User: What is the target, and where does the binder sit?

Target sequence: MAEIKRKWDLLTKERRAGLIREIITYFKEERDEEIGMLASEDILDFFLENLGKDIYKRAVDDLKAIVKQNFENLEIDLDLLLK

Starting binder sequence: SKRLRRRLVEYMALFAGFLASRVRRAMREDGADSEEVRRLAERLERLKDELEAAGGDVSEEEFAALYEKFIALFLAVAPFLAAVEAARRRRARS

Structure prediction before any mutation:
């Protein structure tokens, strides 16, 4: 479990703690439900284990596509200078 | 599996609602009220409703479509929420 998180861990300890508090606050204020720290951690960990890897991969792929498009645009601009 | 799909639908609905709530708060409290931001909140709220309506009996095809919608919308809203959080931290330091 810990080794899997370290391979692609998306959160620092500080950001993790902040998200846990925000999830507790969300349940209390928006759903009128009190949940504990452990329940909030379980929700966050389930999300990270099952969705986080795909989100990270998609984000990286999207960035790579943007970089590729920018290089193609630059090549077009450079070719226009030769005219 | 069917059990994993049911839990993923449930948690995607929770996180769509959570993200919508964060966007709405930024609109009220951080001066981030624009039509673009309103549309993001609305899309998140609609997705939450779709996920809740689908429940635990979602087909593999329906699940795949909802999953892709969630990932795409998460990536659309995350930079905005990150910027809001960064701005709040700057104000807290000054």
């Amino acid at each position: 479990m810990a080794e899997i998180k370290r391979k692609w861990d998306l959160l620092t300890k500080e950001r993790r703690a902040g998200l846990i508090r925000e999830i507790i606050t969300y349940f209390k204020e928006e759903r009128d439900e009190e949940i504990g720290m452990l329940a909030s951690e379980d929700i966050l960990d389930f999300f990270l284990e099952n969705l986080g890897k795909d989100i990270y991969k998609r984000a990286v792929d999207d960035l790579k596509a943007i970089v590729k498009q920018n290089f193609e645009n630059l090549e077009i601009d450079l070719d226009l200078l030769l005219k | 599996s069917k059990r994993l799909r049911r839990r993923l639908v449930e948690y995607m609905a929770l996180f769509a609602g959570f993200l919508a709530s964060r966007v709405r708060r930024a609109m009220r409290e951080d001066g981030a009220d624009s039509e673009e931001v309103r549309r993001l909140a609305e899309r998140l709220e609609r997705l939450k409703d779709e996920l809740e309506a689908a429940g635990g009996d979602v087909s593999e095809e329906e699940f795949a479509a909802l999953y892709e919608k969630f990932i795409a919308l998460f990536l659309a809203v995350a930079p905005f929420l990150a910027a809001v959080e960064a701005a709040r931290r700057r104000r807290a330091r000054s």

Advisor: The target is a DUF2164 domain-containing protein, or possibly one domain of it, from unclassified Candidatus Peregrinibacteria. Its site is helical, with hydrophobic residues such as Y26, F46, F47, L51 and I55 bordered by charged ones. The 94-residue minibinder meets it with helices 1 and 3. All structures and binding outcomes here are computed predictions rather than measurements.

User: Starting from that binder, what does L4F+F18L+R25F do?

Advisor: It is expected to be a weaker binder. In helix 1, L4 originally rests against target F46, F18 covers target E22, I23 and Y26, and R25 grazes target E22. The variant cannot be placed reliably, so its new contacts are unknown.

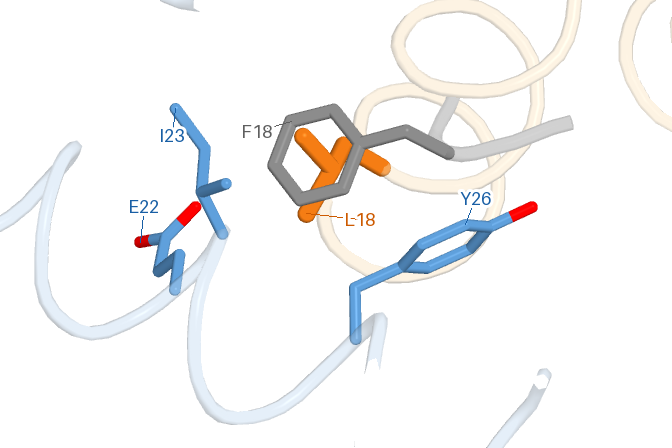
F18L beside target E22, I23 and Y26, with the old side chain gray, the new one orange and target residues blue. The close-ups each come from a single predicted structure, whose polar contacts are dashed; a bond that most other predictions lack is treated as absent in the text.

User: And R7L+L14V?

Advisor: This is a predicted loss. In helix 1, R7 lies along target F46 and L14 reaches target F27 and R31. Shorter side chains may fall short of these partners, but the variant's position is uncertain. The starting binder remains the working design.

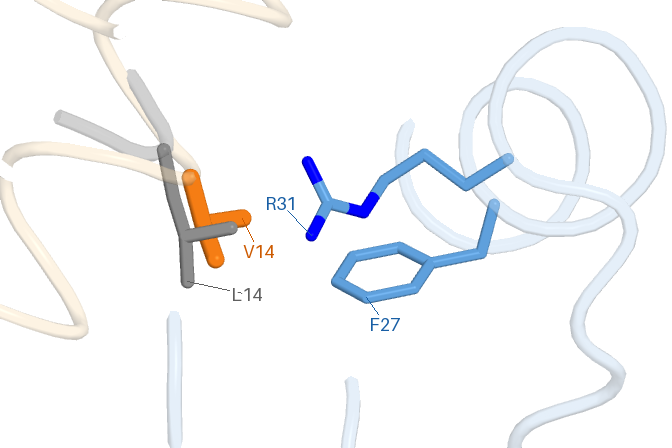
L14V with target F27 and R31.

User: What about L8V+G17D+Y67K?

Advisor: The predicted gain is large, and this becomes the working design. In helix 1, V8 keeps leucine's contacts with target F46, N50 and L51. G17 hardly reached target Y26, whereas D17 presses against it and forms a hydrogen bond. In helix 3, K67 still touches target L51 and replaces a hydrogen bond to target D54 with a salt bridge.

Binder L14, I71 and L75 also gain contacts, while binder E68 loses its salt bridge to target R58. The new polar pairings plausibly help, though no substitution is tested alone.

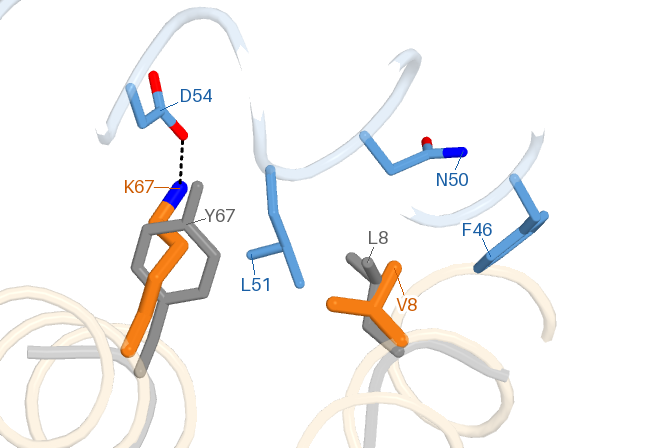
L8V and Y67K with target F46, N50, L51 and D54.

User: How does F15E+D17E compare with that?

Advisor: It is predicted to be strongly deleterious, with no dependable placement. Binder F15 sits among target I23, I43 and F47, where burying a charge would probably be costly. Lengthening binder D17 may also disturb its hydrogen bond to target Y26.

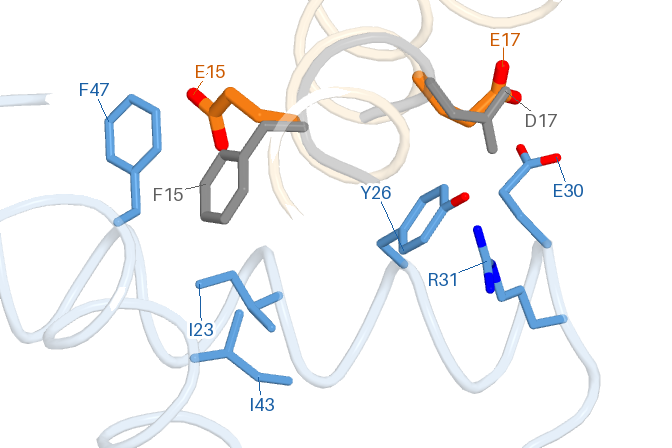
D17E and F15E with target I23, Y26, E30, R31, I43 and F47.

User: What happens with R6Q+R22Q+L44A?

Advisor: The trial is predicted to be neutral and is not carried forward. Binder positions 6 and 44, in helices 1 and 2, make no lasting target contact before or after. Binder R22 gives up a salt bridge to target E22, which glutamine only brushes, suggesting that this bridge is dispensable.

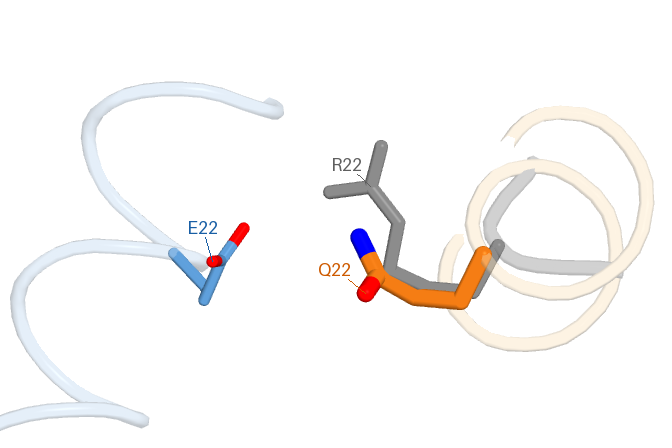
R22Q with target E22.

User: And L4S+F18W?

Advisor: That brings a large predicted loss. Binder S4 loses leucine's contact with target F46, while binder W18 keeps target E22 and Y26 and adds L19. The lost hydrophobic contact or the bulkier ring could be responsible.

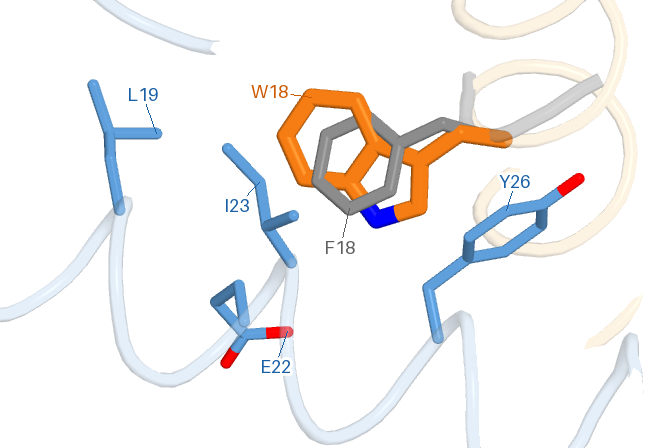
F18W with target L19, E22, I23 and Y26.

User: What does Y11D+M12Q+F74Y give?

Advisor: It is predicted to be tolerated, without displacing the working design. In helix 1, Y11 touches target I43 and F46, whereas D11 touches F46 and F47; Q12 retains methionine's contact with target L51. In helix 3, Y74 meets target F47 and I55 as phenylalanine does. Binder S21 gains a hydrogen bond to target E30. These positions appear to accept some polarity.

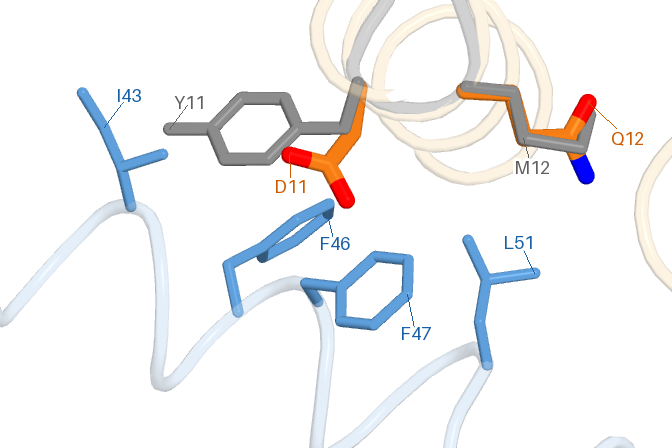
Y11D and M12Q with target I43, F46, F47 and L51.

User: How about Y11E+F18G+R22E?

Advisor: It is far inferior by the score and cannot be confidently positioned. Glycine removes the binder ring covering target E22 and Y26, and the new glutamate at 22 may repel target E22. Position 11, beside target I43 and F46, tolerated aspartate, so charge there is a less convincing explanation.

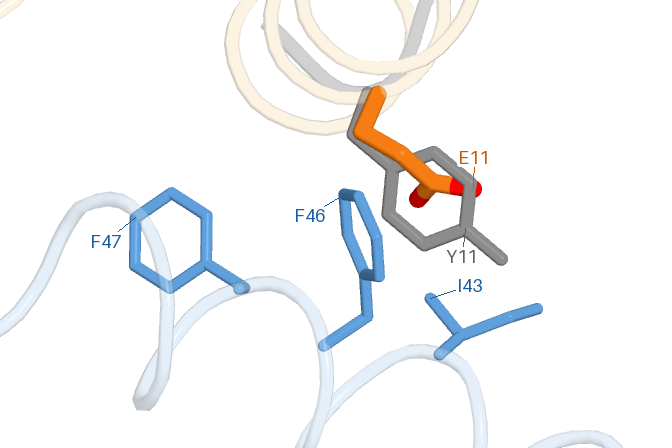
Y11E laid onto the earlier design's pose, with target I43, F46 and F47.

User: And S21Q+K67R+F74L?

Advisor: This is predicted to be very damaging, and the modelled arrangement is unreliable. Binder S21 lies against target E30, K67 pairs with target D54, and F74 covers target F47 and I55. Arginine preserves charge but changes shape, while leucine lacks the ring shared by phenylalanine and tolerated tyrosine. Any of the substitutions might spoil the fit.

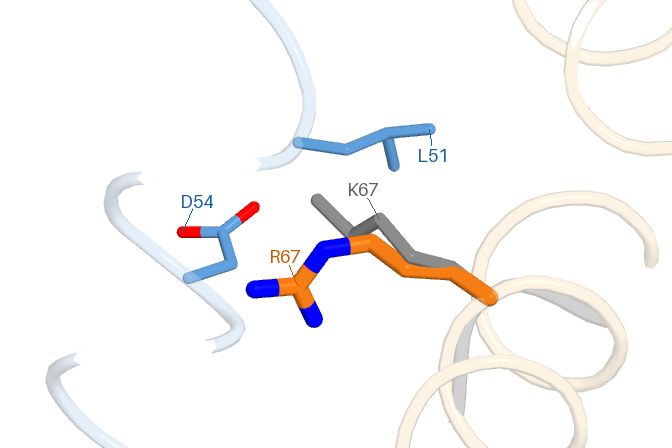
K67R laid onto the earlier design's pose, with target L51 and D54.

User: What comes of L4I+L14F+F18Y?

Advisor: It is expected to be a much weaker binder, with no trustworthy placement. These helix 1 positions normally cover target F46 (from L4), Y26 and F27 (from L14), and E22 and Y26 (from F18). The substitutions are chemically conservative, which suggests that shape matters here as well as hydrophobicity.

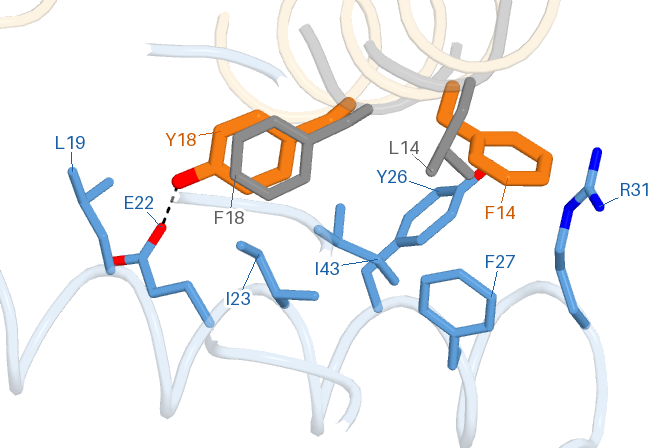
L14F and F18Y with target L19, E22, I23, Y26, F27, R31 and I43.

User: What about R22Q+P79A?

Advisor: The pair is predicted to be beneficial and joins the working design. Binder Q22 again gives up the bridge to target E22, while binder R24 gains one to target E30. Position 79 has no persistent target contact either way, but replacing proline may steady helix 3. R22Q appeared in a neutral trial, which hints at P79A without isolating it.

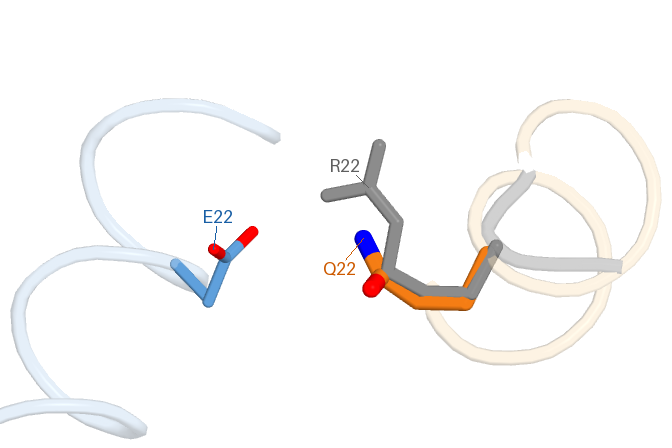
R22Q with target E22.

User: And R6Q+A64E+A72G?

Advisor: The prediction is essentially unchanged, so these are not kept. Binder position 6 and helix 3 position 64 still make no steady target contact, and position 72 only skims target R58 as either alanine or glycine.

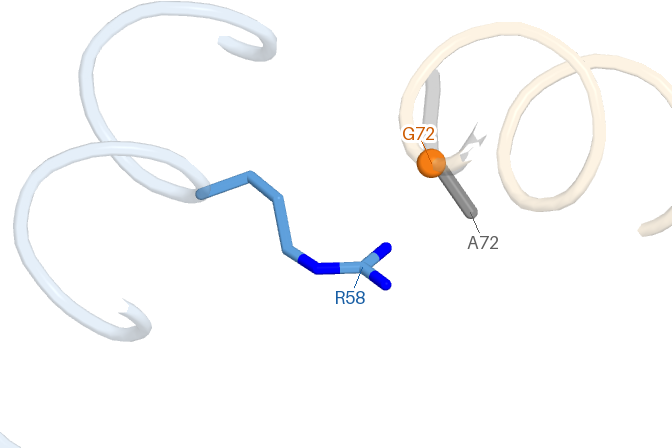
A72G with target R58.

User: How does L4A+F70Y+F74Y fare?

Advisor: The predicted loss is large, leaving the binder's position unresolved. Alanine shortens binder L4's reach toward target F46, and both helix 3 rings beside target F47 acquire hydroxyls. F74Y was tolerated earlier, so L4A, F70Y or the paired hydroxyls are likelier causes.

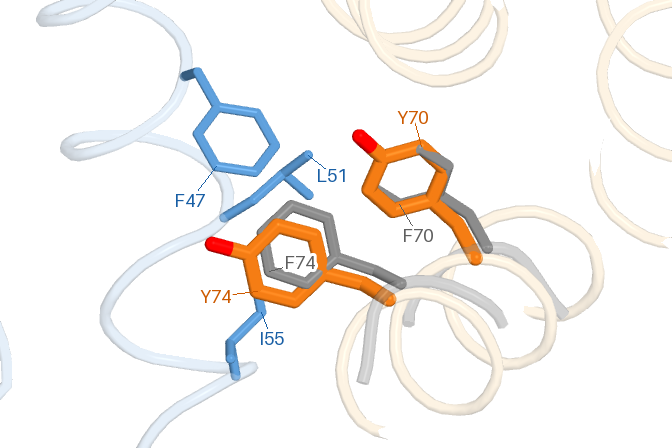
F74Y and F70Y with target F47, L51 and I55.

User: What does Y11A+A41L+E52R do?

Advisor: It is expected to be a stronger binder and becomes the working design. Binder A11 keeps target F46 but releases I43. In helix 2, position 41 remains without a steady target contact, and position 52, previously also without one, now brings a positive charge near target R31. These contacts do not explain the gain.

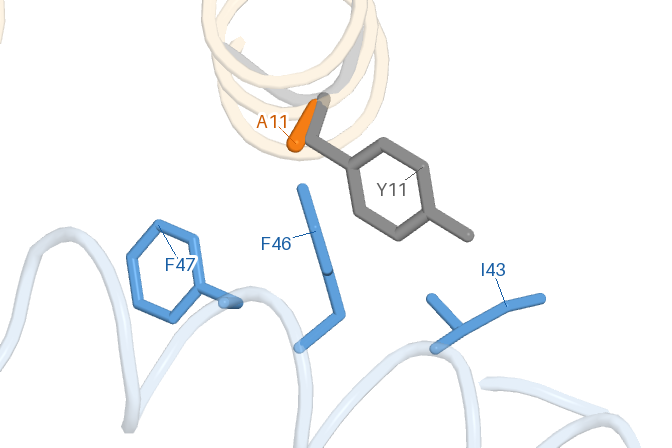
Y11A with target I43, F46 and F47.

User: And I71A+L75M?

Advisor: It is predicted to be highly deleterious. In helix 3, A71 keeps target D54 and I55 but loses R58, while M75 keeps target R58 and A59 but loses I55. Binder K67 makes added contact with target D54, yet the branched side chains apparently fill this surface better.

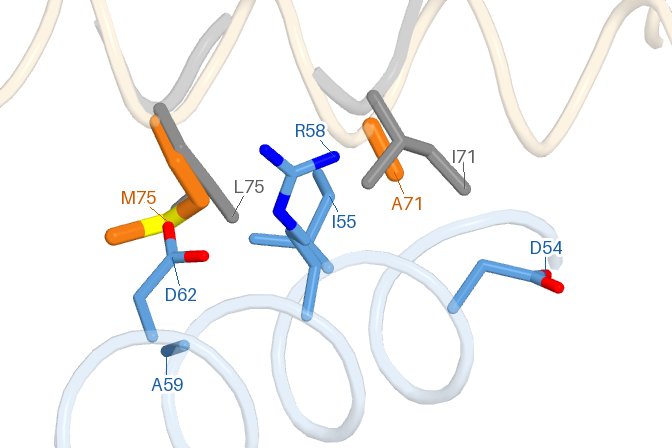
L75M and I71A with target D54, I55, R58, A59 and D62.

User: What about K2A+E68D+A72G?

Advisor: It is predicted to be neutral and is not adopted. Binder position 2, in helix 1, stays without regular target contact, and position 72 still grazes target R58. Binder D68 forms a salt bridge with R58, which E68 scarcely reaches, but brings no evident overall benefit.

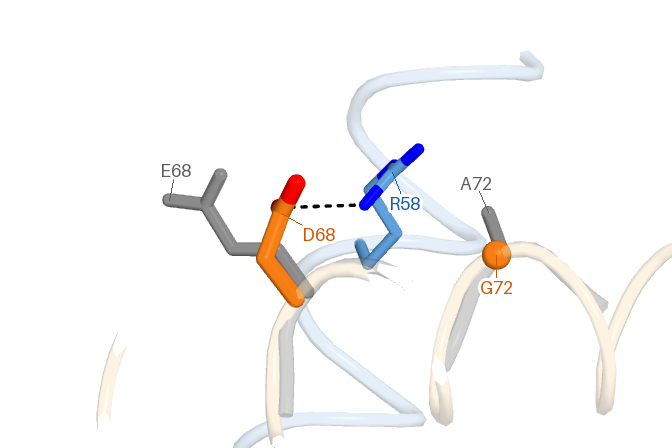
E68D and A72G with target R58.

User: Which design is best overall?

Advisor: The working design carrying L8V+Y11A+G17D+R22Q+A41L+E52R+Y67K+P79A is far superior to the start by the score, and its predicted interface is confident.

Final sequence: SKRLRRRVVEAMALFADFLASQVRRAMREDGADSEEVRRLLERLERLKDELRAAGGDVSEEEFAALKEKFIALFLAVAAFLAAVEAARRRRARS

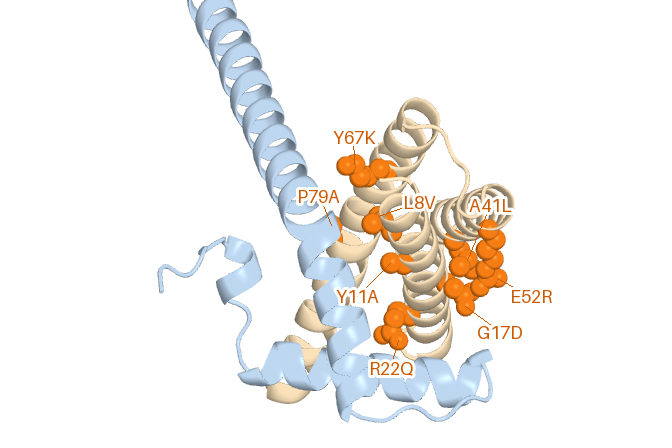
The final complex, with the target pale blue, the binder pale orange and side chains that differ from the start as orange spheres.

User: What does this target want from a binder?

Advisor: The predictions favor closely fitted hydrophobic side chains from two helices. In helix 1, binder L4 and V8 cover target F46, F15 nestles among target I23, I43, L44 and F47, and L14 and F18 meet target Y26. In helix 3, aromatic F70 and F74 meet target F47, while branched I71 and L75 cover target I55 and R58.

Alongside these, the favored design pairs binder D17 with target Y26, K67 with target D54, R24 with target E30 and R25 with target E22. Binder position 11 can be small, and salt bridges from positions 22 and 68 seem optional.

The predictions disfavor charge at binder position 15, shrinking I71 together with replacing L75, and altering L4, L14 or F18, even conservatively. Because substitutions always came in groups, the part played by each position remains an inference.